Student: Which surface of the target does this binder cover? The target is a WYL domain-containing protein from Gammaproteobacteria: MARLMQELVKYLNYLEVPVQVEDYSTRYPELGSLKQKDYKVSTDGFGGLADIDKLRHINITFYCEGAGVLEYVVRGKTDIEREISFLHFKRLTSKTLRIPGHKKHDALKFLVDRKIPVRLRFEVDYENSLIKVIINNYSQFSIFTELWKAEEIDHDFLDMVTRYLLRQDSEFIKPEMSDEARKALRKKLAAIKRSERRFF

The starting design is a 74-residue minibinder: DTFEELVQVIADEAFEAPDDKSFKITLKAARRVQSNKKRFEDPEISEELLEAVKLAIEEGGGAEELEKLVEEFL

Tutor: It covers a target helix bearing Ser85 and Phe89, and a neighbouring sheet bearing Ile143. The binder's first two helices gather around Phe89, while its acidic residues pair with the target's Lys90, Arg91, Arg119 and Lys132. All structures and outcomes here are computed predictions, not measurements.

Student: What verdict would you give V9L, Q34A and K54R as a first step?

Tutor: Neutral; predicted binding is about flat. In helix 1, Leu9 loses valine's faint contact with target Ile143, and in helix 2, Ala34 gives up glutamine's packing against target Phe89. Arg54, in helix 4, grazes target Thr145 as lysine does. The lost contacts seem dispensable, and the starting design remains the current lead.

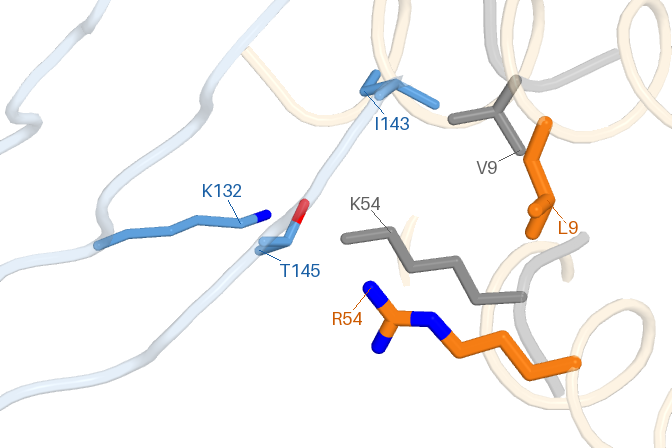
K54R and V9L, with old side chains in gray, new ones in orange, and target Lys132, Ile143 and Thr145 in blue. These views use one predicted model apiece and draw its polar contacts as dashes; the text follows the consensus of the predictions, so the two can differ.

Student: Would D20L, R31N and E58M be a step backward?

Tutor: Yes, predicted binding worsens sharply, with no reliable placement of the binder. In the current lead, helix 2 rests Asp20 against target Thr78, while Arg31 hydrogen-bonds to target Ser85 and lies against Phe89. Binder Glu58 only skims the surface. Asparagine may be too short to replace arginine, but any of these swaps could be responsible.

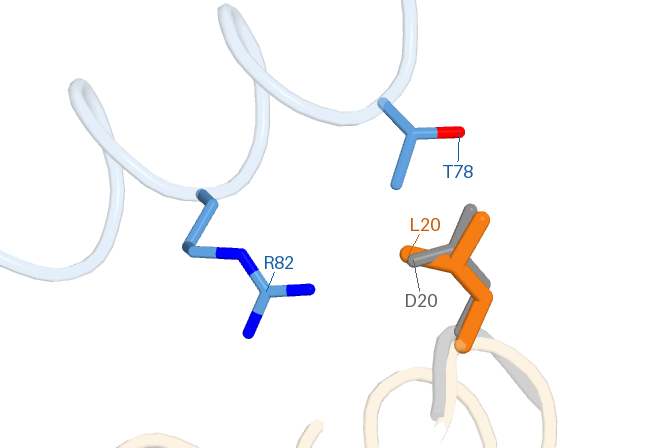
D20L, overlaid on the earlier pose, near target Thr78 and Arg82.

Student: Does the L27E variant lose affinity?

Tutor: No, it gains predicted affinity and becomes the current lead. Leu27, in helix 2, sits against target Ser85 and Phe89. Glutamate keeps that packing and adds a hydrogen bond to Ser85, so a carbon stem with a polar tip appears to suit this spot. Elsewhere, binder Lys24 pairs with target Glu81, and binder Phe15 and Ala30 gain contact with target Lys90 and Phe89 respectively, though binder Phe23 leaves target Thr78.

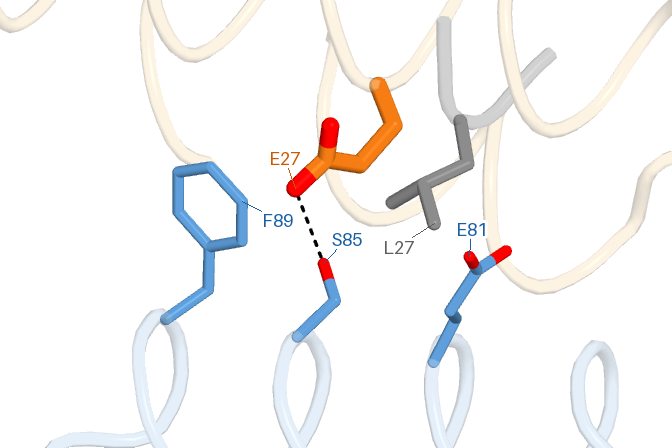
L27E beside target Glu81, Ser85 and Phe89.

Student: What is the impact of E16S, F23M and E27K on binding strength?

Tutor: Modelled strength decreases greatly, and no dependable pose emerges. Lys27 reverses the charge of the side chain bonded to target Ser85, and Met23 removes the ring lying against target Arg82. Either seems a likelier cause than the loss of binder Glu16, which has no lasting target contact.

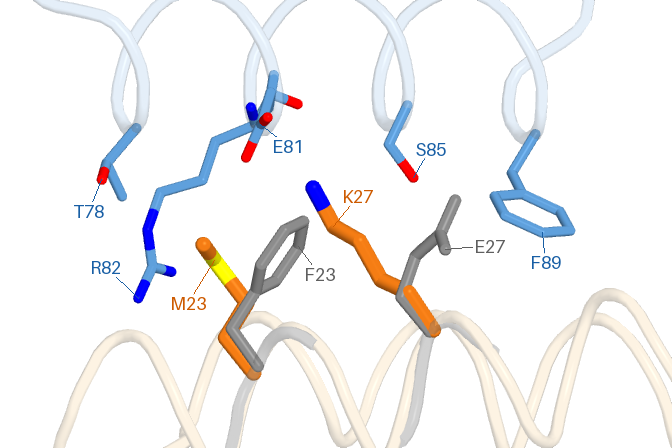
E27K and F23M, overlaid on the earlier pose, near target Arg82, Ser85 and Phe89.

Student: What is your verdict on E5W with D12Q?

Tutor: Very unfavourable; predicted binding falls steeply. In helix 1, Glu5 forms a salt bridge with target Lys132 and a hydrogen bond with Thr145. Tryptophan offers only packing, against target Ile134 and Thr145. Gln12 reduces aspartate's salt bridge with target Lys90 to a hydrogen bond. The binder shifts, losing its Asp1 contacts and Lys24 salt bridge, which suggests that bulk replaces charge pairing poorly here.

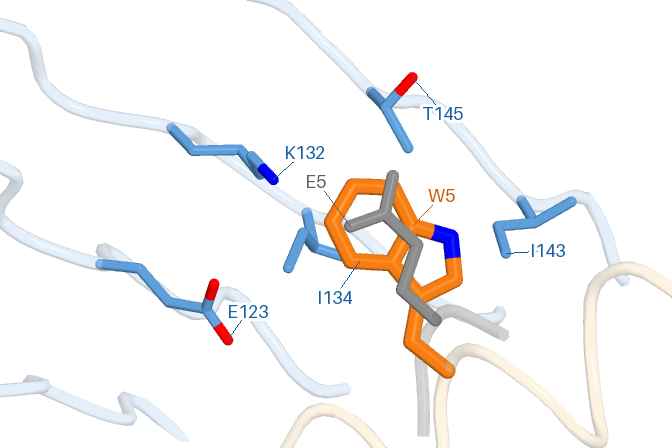
E5W among target Lys132, Ile134, Ile143 and Thr145.

Student: Would D1Y, E5G and E16N set the binder back?

Tutor: Yes, computed binding worsens. At the binder's tip, Asp1 leans on target Arg121 and hydrogen-bonds through its backbone to Glu123, whereas tyrosine merely brushes that area. Gly5 forfeits the bonds to target Lys132 and Thr145, and position 16 stays unengaged. Binder Thr2 takes over the Glu123 bond, and Val9 and Asp12 settle against target Ile143, perhaps cushioning the loss.

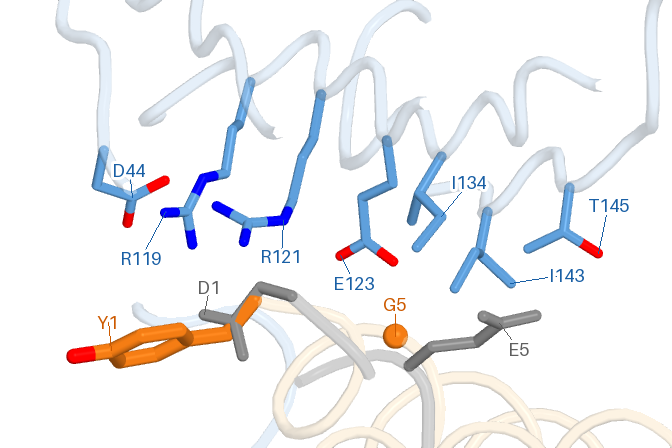
D1Y and E5G near target Arg121, Glu123, Ile134 and Ile143.

Student: Does the variant with E5N and E27S lose affinity?

Tutor: Yes, much of its predicted affinity is lost, and its placement is uncertain. Both binder glutamates become shorter and neutral. Asn5 cannot form a salt bridge with target Lys132, and Ser27 probably lacks the reach to span target Ser85 and Phe89, though their effects cannot be separated.

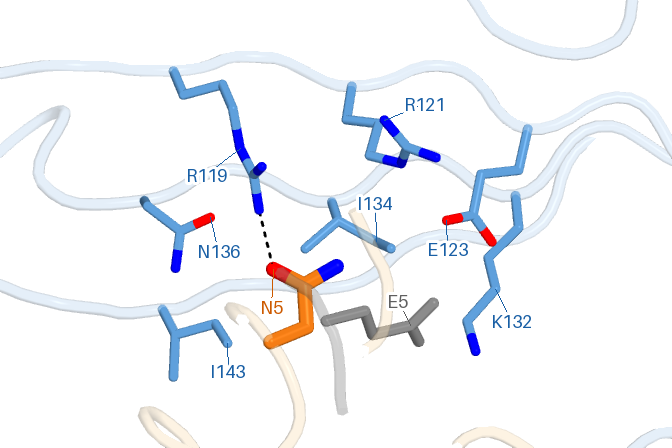
E5N near target Lys132, Ile134 and Ile143.

Student: How does D19E affect binding strength?

Tutor: Predicted strength decreases drastically, leaving no trustworthy pose. Asp19, in the loop before binder helix 2, hydrogen-bonds to target Arg82 through its backbone. Glutamate has the same backbone and charge, so that contact doesn't explain the result. Aspartate often stabilises the start of a helix, which might matter here.

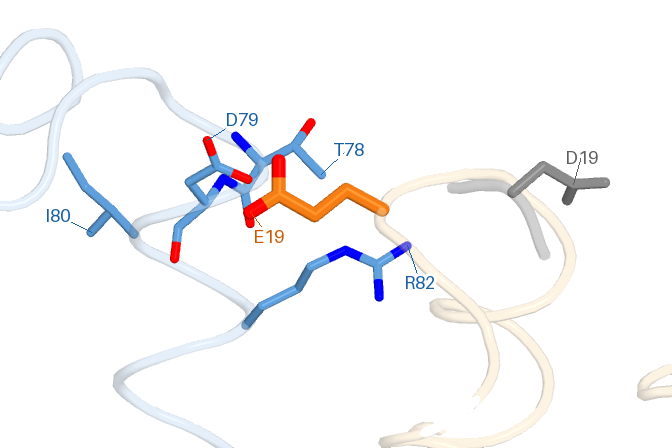
D19E, overlaid on the earlier pose, near target Thr78 and Arg82.

Student: How would you judge F23Q with E27V?

Tutor: Strongly unfavourable; expected binding goes down, with no clear docking. Gln23 removes the aromatic face against target Arg82. Val27 cannot hydrogen-bond to target Ser85 with its side chain, and its branched shape is less suited to a helix. Either swap could loosen helix 2's hold.

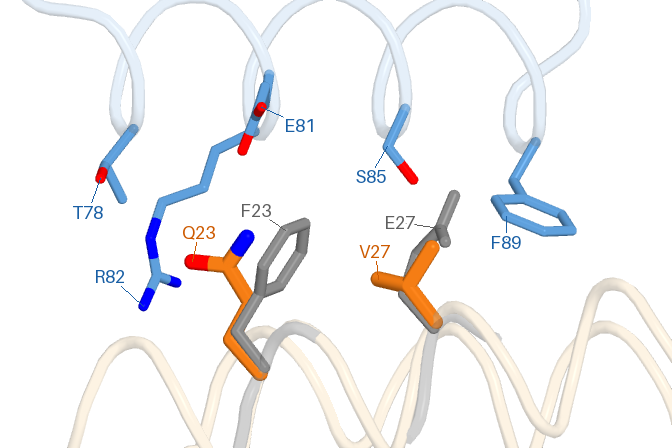
F23Q and E27V, overlaid on the earlier pose, near target Arg82, Ser85 and Phe89.

Student: Would F23L, Q34E and E58D be a step backward?

Tutor: Yes, modelled binding worsens greatly, and the pose is unresolved. In the current lead, Phe23 lies against target Arg82, Gln34 hydrogen-bonds to target His88, and Glu58 pairs with target Arg186. Leucine lacks the flat ring, and aspartate may not reach as far. Suspicion falls again on replacing Phe23, but that swap is not isolated.

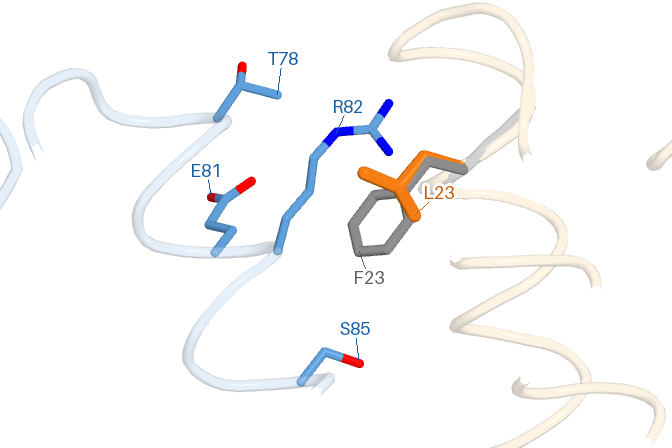
F23L, overlaid on the earlier pose, near target Thr78, Glu81 and Arg82.

Student: Does V7M cost the binder affinity?

Tutor: Yes, a large loss is predicted, with no convincing complex. Val7, in helix 1, nestles against target Phe89. Methionine is also hydrophobic but longer, so the likely lesson is that the space beside this ring calls for a compact side chain.

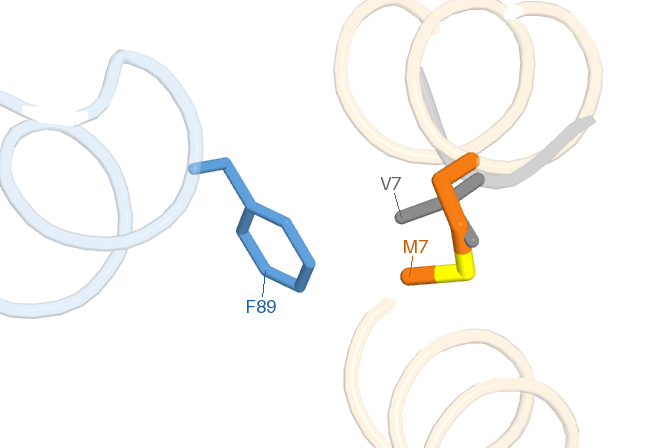
V7M, overlaid on the earlier pose, beside target Phe89.

Student: What impact do D1F, A14R and I57L have?

Tutor: Computed binding strength decreases steeply, and the binder finds no secure position. Its Ala14 lightly touches target Arg82, so arginine could bring crowding and repulsion. Phe1 puts a hydrophobic ring by the target's charged Arg121 and Glu123. Binder Ile57 has no persistent target contact, although changing it might disturb the fold.

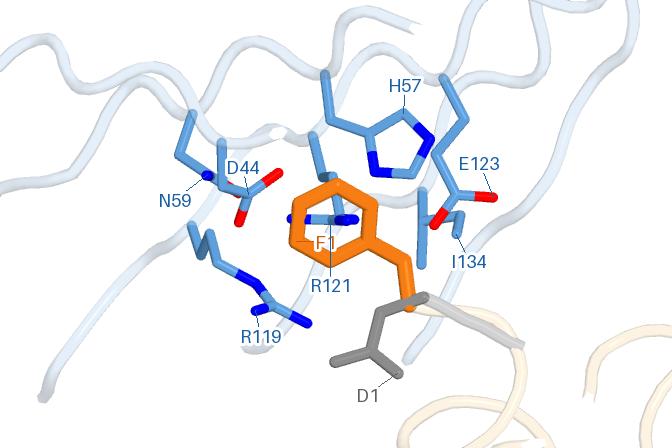
D1F, overlaid on the earlier pose, near target Arg119, Arg121 and Glu123.

Student: What verdict would you give F15A with A30S?

Tutor: Very unfavourable; predicted binding plunges, without a credible pose. Binder Phe15 spreads across target Ser85, Phe86, Phe89 and Lys90, a surface alanine could hardly cover. Ser30 also introduces a hydroxyl where alanine meets target Phe89. Both swaps plausibly erode the hydrophobic centre of the interface.

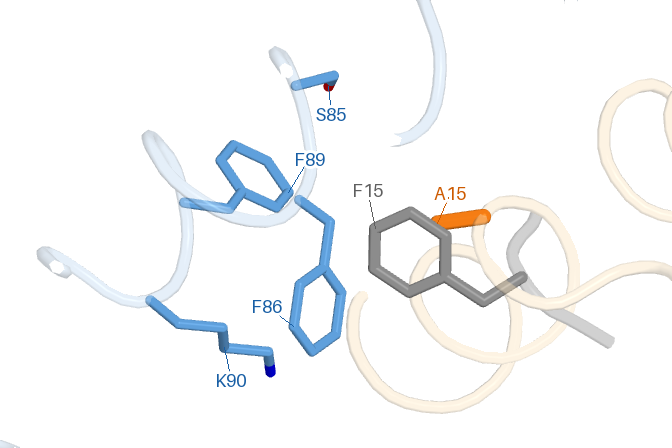
F15A beside target Ser85, Phe86, Phe89 and Lys90.

Student: Would A11I and A30I be a move backward?

Tutor: Yes, expected binding is far worse, and the docking is unreliable. These alanines, in binder helices 1 and 2, both touch target Phe89. Their small size probably lets the helices close around the ring, whereas isoleucines would crowd it out.

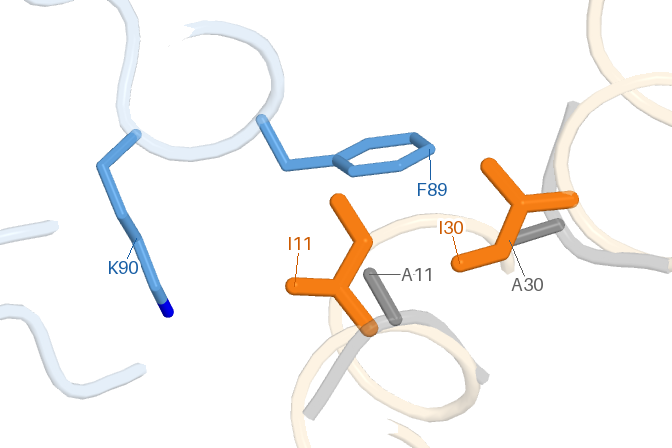
A11I and A30I, overlaid on the earlier pose, beside target Phe89 and Lys90.

Student: Does the variant with D1S, E13H and P43E lose affinity?

Tutor: No, it gains predicted affinity and becomes the current lead, with L27E retained. Ser1 keeps the backbone hydrogen bond to target Glu123 but loses the packing against Arg121. Position 13, in helix 1, has no stable contact before or after. In helix 4, Glu43 replaces an unengaged proline and brings a like charge near target Glu123. These contacts don't explain the gain; removing a charge from the tip or a proline from a helix might help.

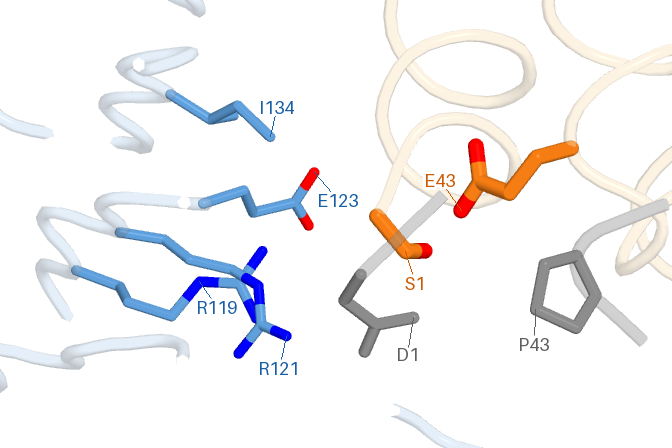
D1S and P43E near target Arg119, Arg121, Glu123 and Ile134.

Student: How do Q8D and Q34E change binding strength?

Tutor: Modelled strength increases, and both swaps join the current lead. In helix 1, Gln8 hydrogen-bonds to the backbone of target Phe89. Aspartate instead forms a salt bridge with target Arg91 and a hydrogen bond with Asn136, still touching Ile143. Glu34 keeps glutamine's hydrogen bond to target His88 and adds packing there. Binder Arg31 also bonds to that histidine, while binder Glu5 loses some packing. The new charge pair is a plausible cause, though either swap may contribute. Q34E now looks less likely to be behind the earlier loss with F23L and E58D.

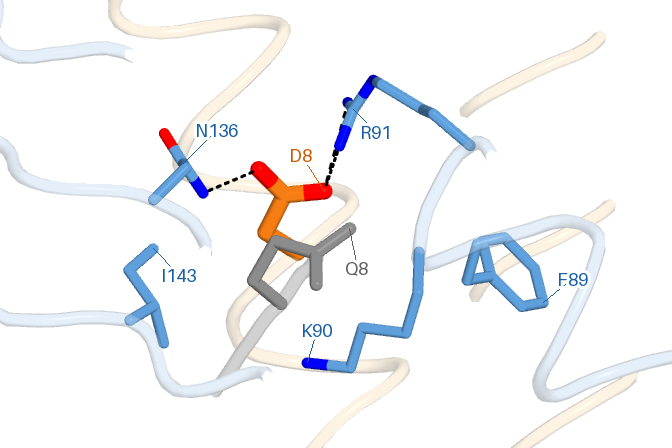
Q8D among target Phe89, Arg91, Asn136 and Ile143.

Student: What is your verdict on D8Y?

Tutor: Strongly unfavourable; predicted binding drops a long way. Tyrosine loses aspartate's contacts with target Arg91, Asn136 and Ile143 and makes no steady replacements. The binder shifts, and its Phe15, Arg31 and Glu47 lose their links to target Lys90, His88 and Lys193 respectively. This lone swap suggests the site suits a small acid much better than a bulky ring.

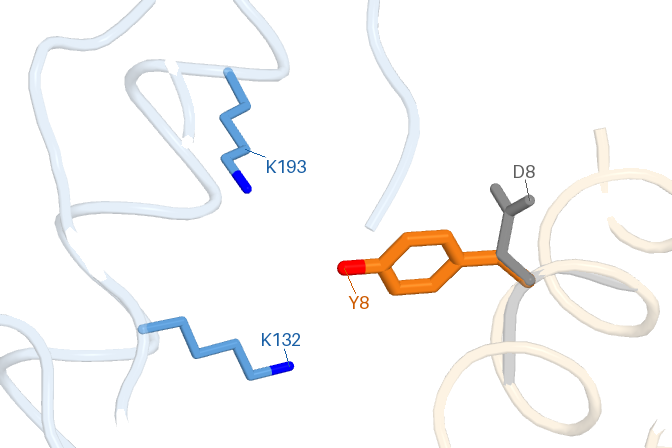
D8Y, with the old binder overlaid on the new pose, and target Lys132 and Lys193.

Student: Which design is best overall?

Tutor: The one carrying D1S, Q8D, E13H, L27E, Q34E and P43E. It is predicted to bind far better than the start, with a confidently modelled interface. Its sequence is: STFEELVDVIADHAFEAPDDKSFKITEKAARRVESNKKRFEDEEISEELLEAVKLAIEEGGGAEELEKLVEEFL

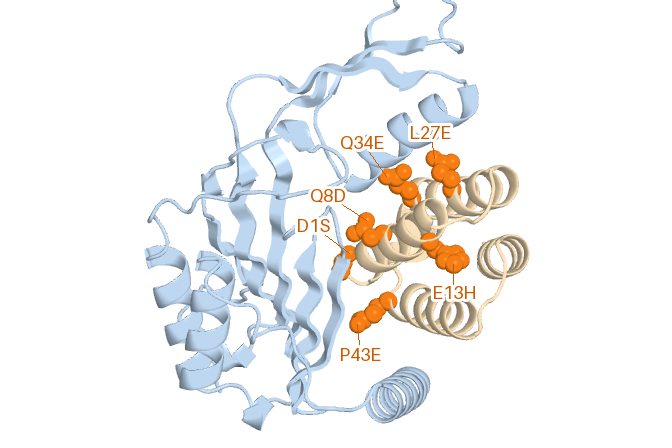
The whole final complex, with the target in pale blue, the binder in pale orange, and side chains changed from the start as orange spheres.

Student: So what does this target want from a binder?

Tutor: The predictions favour a close fit around target Phe89, with compact Val7, small Ala11 and Ala30, and aromatic Phe15 on the binder. Along helix 2, they favour Glu27 for packing and hydrogen bonding at target Ser85, and, less certainly, Phe23 against target Arg82 and the long, polar Arg31 and Glu34 at target His88.

Around that centre, they favour acids facing the target's basic residues: Glu4 with Arg119, Glu5 with Lys132, Asp8 with Arg91, Asp12 with Lys90, Asp20 with Arg82, and Glu58 with Arg186.

Single swaps argue against methionine at binder position 7, tyrosine at 8 and glutamate at 19. Combined swaps, where blame is less clear, argue against enlarging the alanines beside target Phe89, removing the rings at binder positions 15 and 23, placing a ring at position 1, or neutralising Glu5.